Side-chain substitutions in an antibody Fv modelled against a DUF305 protein

The helical site on this DUF305 domain-containing protein from Methylobacteriaceae poses a mixed chemical problem. Aromatic and aliphatic side chains lie among serines and charged residues, so a binder must cover nonpolar surface while accommodating polar groups that would otherwise face water. The binder is an antibody Fv, numbered sequentially along each chain, and its residues are labelled heavy or light. All structures and outcomes here are computed predictions, with no binding measured.

Target sequence: MQMSGSRGVPAGADYNESDADFMMRMVPHHRMAVSMAASAYSNAKNPFVRDFALKIFAAQKAEIENMERWLMARGLKPASSM

Starting Fv: VH: QVQLVQSGAEVKKPGSSVKVSCKASGGSISLDFISWVRQAPGQGLEWMGWIFLSLGKTNYAQKFQGRVIITADESSNTAYMELNSLKSEDTAVYYCAKLDALPDPSDSNKNTFALDIWGQGTMVTVSS VL: DIVLTQTPLSLPVSLGDQASISCRSSQSLLESDGNTYLHWYLQKPGQSPKLLIYKISNRFSGVPDRFSGSGSGTDFTLKISRVEAEDLGVYFCSQHSIPRPGTFGAGTKLELK

Computed backbone of the complex, before any changes:
């Protein structure tokens, strides 16, 4: 078992424990927001809320993809919860 | 890139049910909408419904309300479509497809809601 | 349900011709977010459909610039400036009307004369 994102930061890495912690923990936070936005977009009556939810959905889903790519390139995985 | 692989062809009798699977590889679809679309031989496309995997939230086309059940198993990255009370008119190729909500780099509004990745199709034949 | 009416249902062409396919919606497809989720797909024989154009006029990745989409409200058009052999097949327009599943037009078969 390889430790990741904590004391296991490789010597000479381009990131530190704080970088890894932020990226690993922000993914599950964004996943929750994306799920909330999906529900709101589908169920909202008010057009402003529906439009707002759609924008959040798209933006944060793209950010998850970027964060996961950054983690994968460094042998790290998203945290399982926030 | 995500790929969608569907279960194999099936032959069914009228009145029975069929359940088709759609497994994703090359990426998670837990935060995606997966649609089911069918095509009878020599005919056009019919949209059956969709599911948002992580919530299990579904919407069905009115024509299929009461006969279709779309489900998901997030842990196996798989969506399912079950069609009940089969009739000969249900003979068709059944497709799953990912409804893309991810931004296109050239699209400032970021959502497409178009079916960008399709499974290979599953032929379901209903005959007595 | 929203009905999409495609014309023509069959479009015979010679290679190099310009082709134009119409899709008319039974109601406006403009959503409250300012988007119109009207899309075009091509299905070649024996293949799954493939996305060509999304949200009226945006070419999907890898789609040649000879394909263009236009329209608004209820009337939409797909144009091919110079038809090539690889463009032959059935073209479908579709709409996505959240929260309900979308609908498809009946298709237009682009075929050689």
């Amino acid at each position: 078992m390889q430790m990741s994102g904590s004391r296991g930061v490789p010597a000479g890495a381009d990131y530190n424990e704080s970088d890894a912690d932020f990226m690993m923990r922000m993914v599950p936070h964004h996943r929750m927001a994306v799920s909330m936005a999906a529900s709101a977009y589908s169920n909202a009556k008010n057009p402003f809320v529906r439009d707002f939810a759609l924008k959040i959905f798209a933006a944060q889903k793209a950010e998850i993809e970027n964060m996961e790519r950054w983690l994968m390139a460094r042998g790290l995985k998203p945290a399982s919860s926030m | 890139q995500v790929q969608l692989v569907q279960s194999g062809a099936e032959v069914k009798k009228p009145g029975s049910s069929v359940k088709v699977s759609c497994k994703a590889s090359g990426g998670s679809i837990s935060l995606d909408f997966i649609s089911w679309v069918r095509q009878a031989p020599g005919q056009g496309l019919e949209w059956m419904g969709w599911i948002f995997l992580s919530l299990g939230k579904t919407n069905y086309a009115q024509k299929f309300q009461g006969r279709v059940i779309i489900t998901a198993d997030e842990s196996s990255n798989t969506a399912y479509m079950e069609l009940n009370s089969l009739k000969s008119e249900d003979t068709a190729v059944y497709y799953c497809a990912k409804l893309d909500a991810l931004p296109d780099p050239s699209d400032s509004n970021k959502n497409t809601f178009a079916l960008d990745i399709w499974g290979q199709g599953t032929m379901v034949t209903v005959s007595s | 349900d929203i009905v999409l009416t495609q014309t023509p249902l069959s479009l015979p062409v010679s290679l190099g011709d310009q082709a134009s396919i119409s899709c008319r919606s039974s109601q406006s497809l403009l959503e409250s977010d300012g988007n119109t989720y009207l899309h075009w797909y091509l299905q070649k024989p024996g293949q799954s459909p493939k996305l060509l154009i999304y949200k009226i006029s945006n070419r999907f990745s890898g789609v040649p610039d000879r394909f263009s989409g236009s329209g608004s409200g209820t009337d939409f058009t797909l144009k091919i400036s110079r038809v090539e052999a690889e463009d032959l097949g059935v073209y479908f327009c579709s709409q996505h009307s959240i929260p309900r599943p979308g609908t498809f037009g009946a298709g237009t078969k682009l075929e050689l004369k």

Each candidate is compared with the parent sequence, the best design up to that point. With heavy Leu102 to Val and light Pro99 to Val, the binder is predicted to bind much as before. In CDR-H3, the leucine grazes target Ala62 and Glu65, whereas valine rests against Lys61. In CDR-L3, a marginal contact with target Ser42 gives way to packing against Tyr41. These small nonpolar contacts bring no net gain, and the pair is not kept.

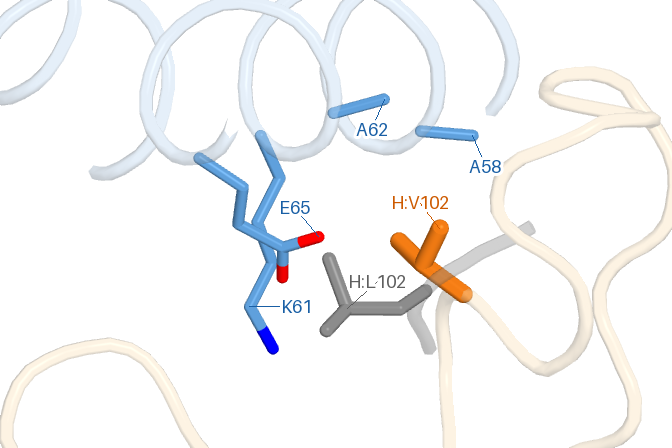
Heavy Leu102 to Val, with the old side chain in gray, the new one in orange, and target Ala58, Lys61, Ala62 and Glu65 in blue. Dashes in these pictures mark polar contacts in a single prediction; the discussion ignores those that don't recur across predictions.

Heavy Phe52 to His loosens the predicted hold on the target. This CDR-H2 phenylalanine lies against target Ala38 and Phe57, and the histidine candidate cannot be placed reliably. A smaller, polar ring is probably a poor partner for a methyl group and a phenyl ring.

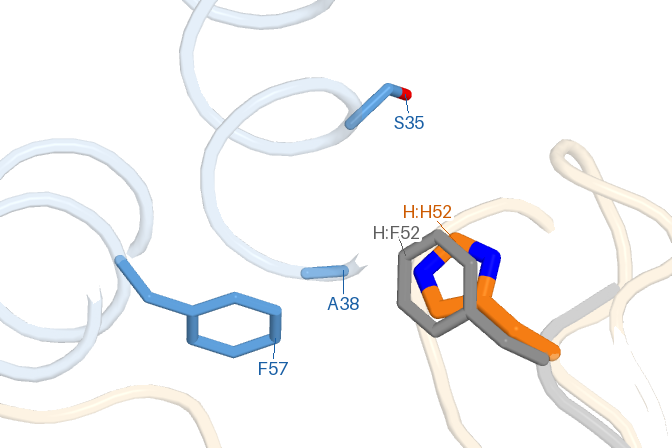
Heavy Phe52 to His, laid onto the parent pose, with target Ser35, Ala38 and Phe57.

For light Ser32 to Thr, computed binding is flat. The CDR-L1 serine hydrogen-bonds to target Asp51. Threonine keeps that bond, adds one to Arg50 and touches Pro47, but the extra contacts yield no evident benefit, and serine stays.

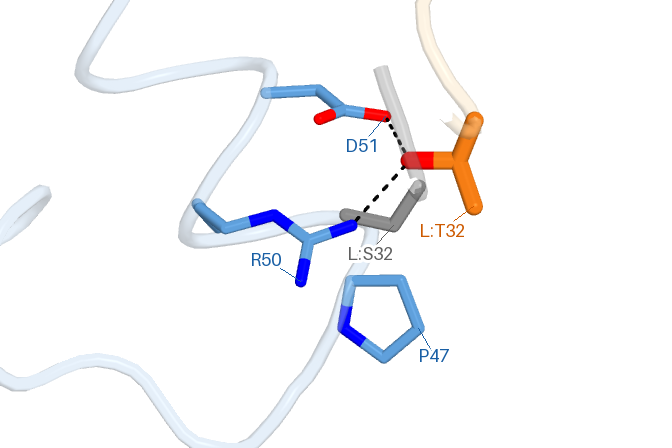
Light Ser32 to Thr beside target Pro47, Arg50 and Asp51.

With light Ser32 to Ile, the binder is expected to bind about as well as the parent sequence. Isoleucine gives up the hydrogen bond to target Asp51 and leans on Pro47 and Arg50, while heavy Pro103 loses contact with target Ala62. The hydroxyl appears dispensable, perhaps because packing compensates. The substitution is not adopted.

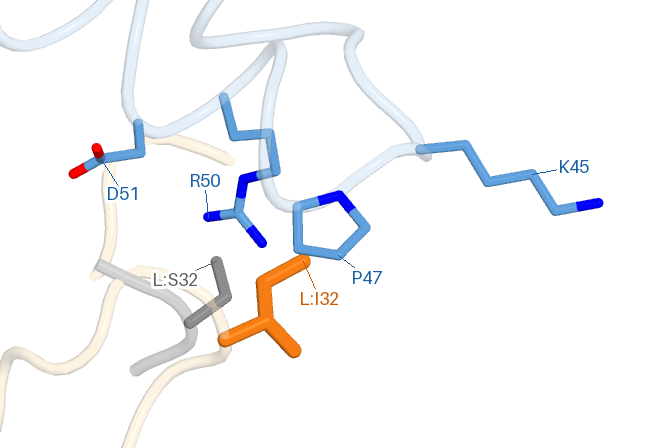
Light Ser32 to Ile with target Lys45, Pro47, Arg50 and Asp51.

Light Ile98 to Phe leaves the modelled hold as it was. Both side chains pack from CDR-L3 against target Tyr41, suggesting that an aromatic ring offers little that the aliphatic group does not already supply. Isoleucine is retained.

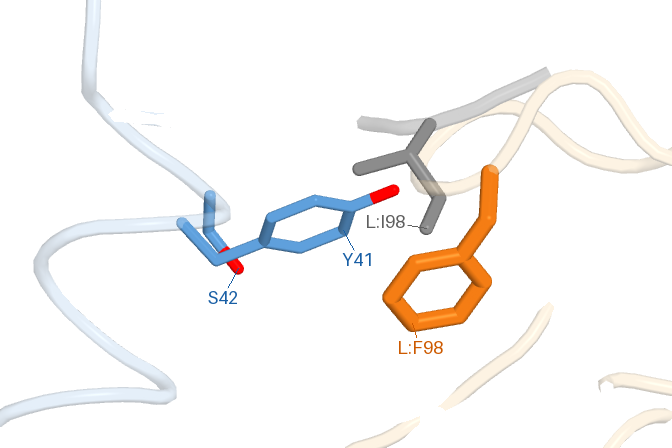
Light Ile98 to Phe near target Tyr41 and Ser42.

For heavy Phe33 to Ala, predicted binding falls. The CDR-H1 phenylalanine meets target Phe57, and the alanine candidate has no dependable bound arrangement. Cutting the ring back to a methyl group likely leaves the target's aromatic surface poorly covered.

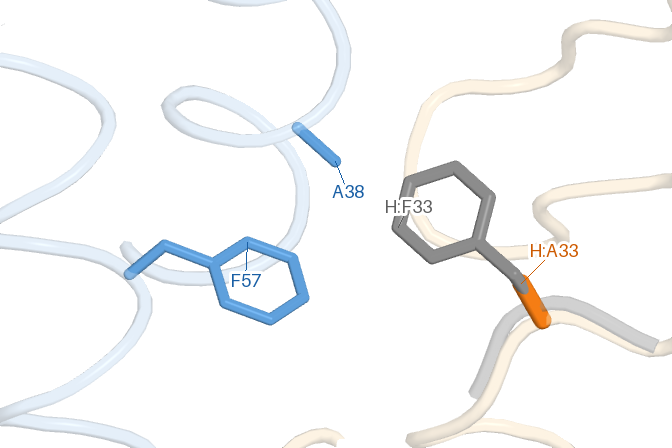
Heavy Phe33 to Ala, laid onto the parent pose, with target Ala38 and Phe57.

With heavy Leu31 to Trp, the binder is predicted to bind less avidly. Leucine in CDR-H1 fits against target Arg31 and Val34. The bulky indole may not fit the same space, although the candidate's placement is too uncertain to show this.

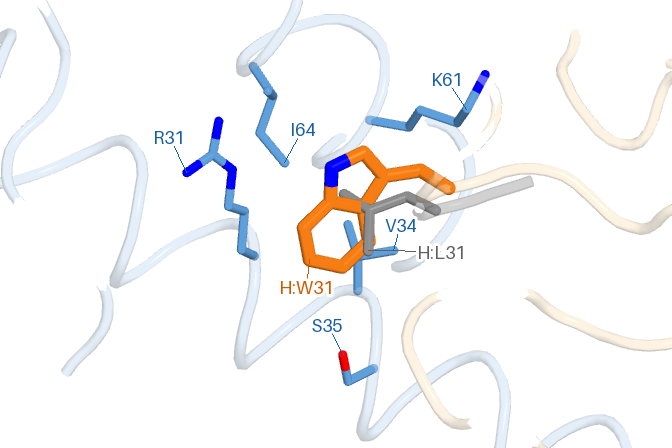
Heavy Leu31 to Trp among target Arg31, Val34, Ser35, Lys61 and Ile64.

Light Pro99 to Asn leaves the computed hold essentially unchanged. Proline only brushes target Ser42, and asparagine skims Tyr41, Ser42, Asn43 and Arg50 without a firm interaction. The position seems peripheral and tolerant, and proline remains.

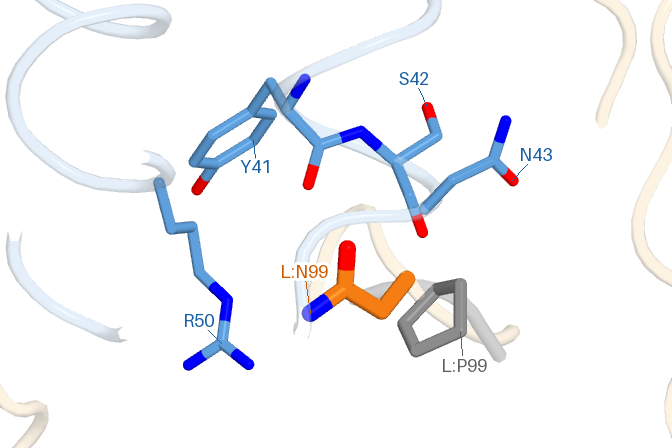
Light Pro99 to Asn with target Tyr41, Ser42, Asn43 and Arg50.

For heavy Phe33 to Met, modelled binding is down against the parent sequence. The original ring contacts target Phe57, whereas no trustworthy pose emerges with methionine. Since alanine also falls short, nonpolar character alone seems insufficient, and the size and flat shape of the ring probably matter.

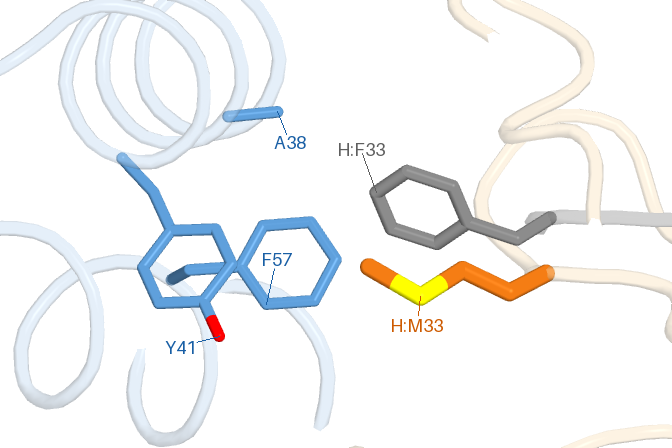
Heavy Phe33 to Met near target Ala38, Tyr41 and Phe57.

With light Asp33 to Asn, the binder is predicted to bind more avidly. The CDR-L1 aspartate sits against target Asp51, bringing negative charges together. Asparagine is similar in size but neutral, and it keeps the packing while hydrogen-bonding to that carboxylate. Replacing repulsion with a bond plausibly outweighs the accompanying loss of the light Ser32 bond to target Asp51 and the heavy Pro103 contact with target Ala62. This candidate becomes the parent sequence.

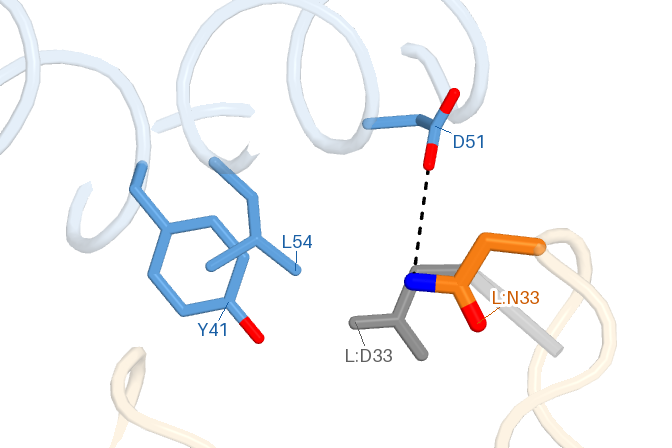
Light Asp33 to Asn with target Tyr41, Asp51 and Leu54.

Heavy Leu31 to Trp together with heavy Lys57 to Glu leaves the predicted hold far looser. In the parent sequence, the leucine contacts target Arg31 and Val34, while the CDR-H2 lysine lies against target Ser39 and hydrogen-bonds to Asn43. The candidate cannot be positioned with confidence. Tryptophan was already unfavorable in the earlier parent, and the shorter, oppositely charged glutamate may add to the damage, but its effect is not isolated.

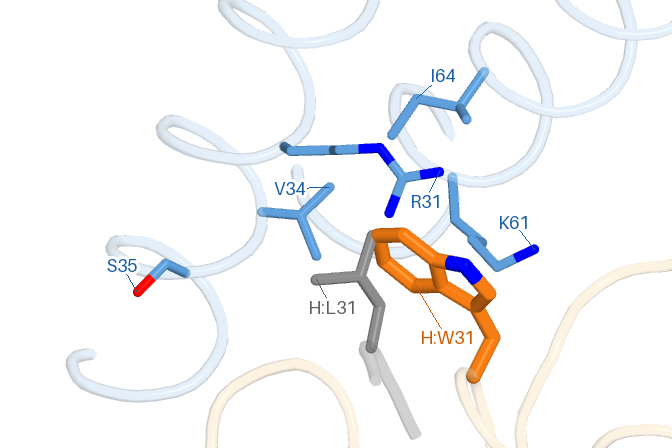
Heavy Leu31 to Trp in the paired candidate, with target Arg31, Val34, Ser35, Lys61 and Ile64.

For heavy Ser54 to Gly, computed binding drops. The CDR-H2 serine hydrogen-bonds to target Ser35, whereas glycine makes no lasting contact. Loss of that bond is the likely cause, possibly compounded by a more flexible loop.

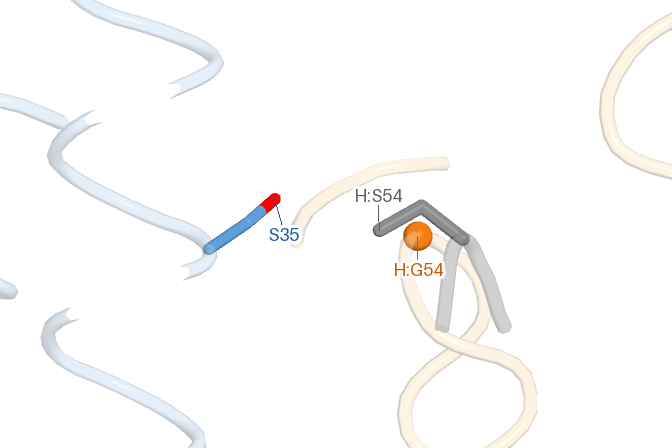
Heavy Ser54 to Gly opposite target Ser35.

With heavy Asn111 to Tyr, the binder is expected to bind more tightly. In the current parent sequence, this CDR-H3 asparagine scarcely reaches target Leu54 and Ala58. Tyrosine packs against both and against Lys55, so its broad ring probably covers helix surface that the short amide leaves open. Although a contact between heavy Trp50 and target Ser42 is lost, the substitution is carried forward.

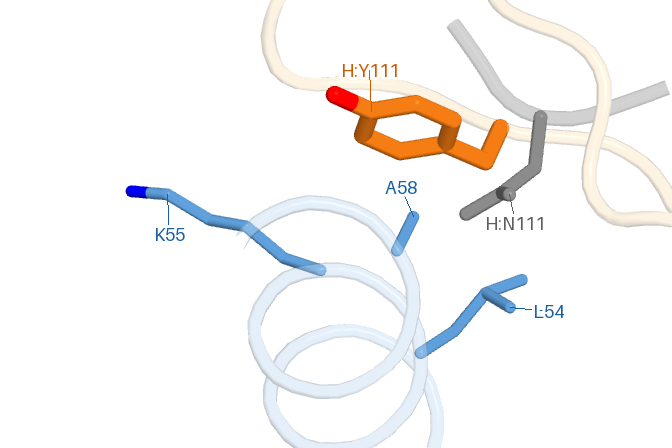
Heavy Asn111 to Tyr, with the old binder laid onto the new pose, beside target Leu54, Lys55 and Ala58.

Light Asn33 to Tyr combined with light Tyr37 to Pro tightens the modelled hold. At light position 33, tyrosine gives up the hydrogen bond to target Asp51 but still lies against it and extends over Pro47 and Phe48. At light position 37, a faint contact with target Asp51 disappears. Elsewhere, light Ser97 and the backbone of light Ile98 gain hydrogen bonds to target Arg50, while heavy Asn109 loses contact with target Lys55. Wider nonpolar coverage and a resettled CDR-L3 may explain the gain, but neither substitution can be credited alone. Both enter the parent sequence.

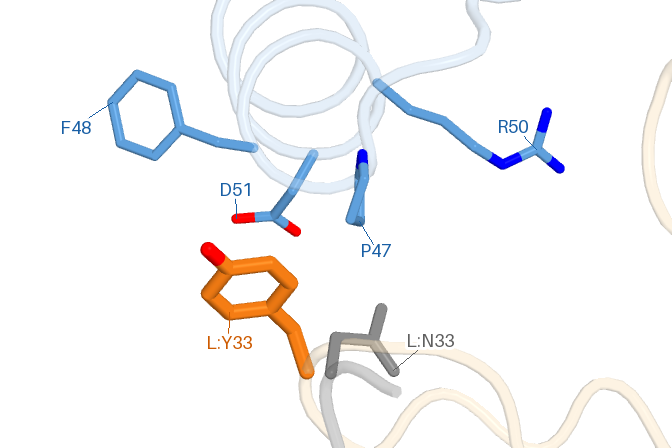
Light Asn33 to Tyr with target Pro47, Phe48, Arg50 and Asp51.

For light Ser97 to Arg with light Ile98 to Trp, predicted binding is level with the parent sequence. Arginine forfeits the serine's bond to target Arg50 and finds no stable partner. Tryptophan keeps the packing against target Tyr41 and the backbone bond to Arg50, and hydrogen-bonds to Ser42. Heavy Asn109 regains target Lys55 and heavy Lys110 forms a salt bridge with target Asp51, but heavy Leu55 and Ala101 lose target Ser39 and Phe57, respectively. Gains and losses appear to cancel, and the pair is not kept.

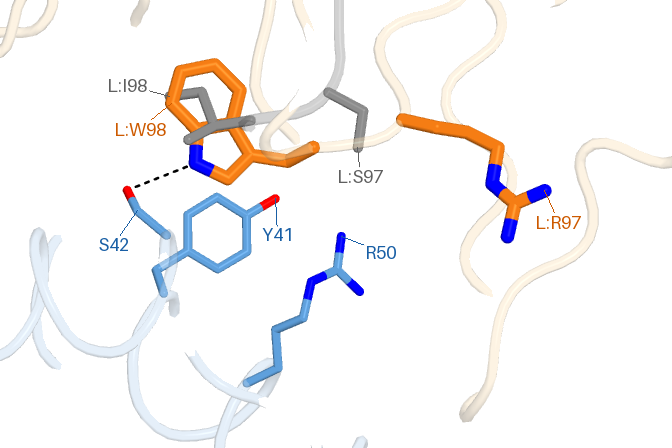
Light Ser97 to Arg and Ile98 to Trp with target Tyr41, Ser42 and Arg50.

The best design overall carries heavy Asn111 to Tyr, light Asp33 to Tyr (by way of Asn) and light Tyr37 to Pro. It is predicted to bind far better than the starting Fv, with moderate confidence in the modelled interface.

Final Fv: VH: QVQLVQSGAEVKKPGSSVKVSCKASGGSISLDFISWVRQAPGQGLEWMGWIFLSLGKTNYAQKFQGRVIITADESSNTAYMELNSLKSEDTAVYYCAKLDALPDPSDSNKYTFALDIWGQGTMVTVSS VL: DIVLTQTPLSLPVSLGDQASISCRSSQSLLESYGNTPLHWYLQKPGQSPKLLIYKISNRFSGVPDRFSGSGSGTDFTLKISRVEAEDLGVYFCSQHSIPRPGTFGAGTKLELK

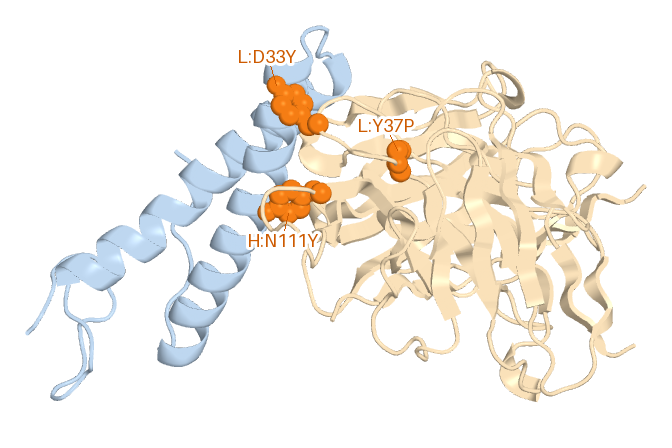
The whole final complex, with the target in pale blue, the binder in pale orange and the side chains that differ from the start as orange spheres.

The predictions favor a nonpolar, largely aromatic center. Heavy Phe33 and Phe52 cover target Ala38 and Phe57, and heavy Tyr111 extends the coverage to target Leu54 and Ala58. Around them, the preferred residues are leucine at heavy 31 and a hydrogen-bonding serine at heavy 54. Heavy Phe113 adds packing and heavy Asp32 forms a salt bridge with target Lys61, although neither is varied. Light position 33 does best with a neutral side chain beside target Asp51, particularly tyrosine when accompanied by proline at light 37. Light positions 32, 98 and 99 tolerate the replacements tried without benefiting from them.

The predictions argue against a negative charge next to target Asp51, loss of the phenyl ring at heavy 33 or 52, glycine at heavy 54, and tryptophan at heavy 31, especially alongside glutamate at heavy 57.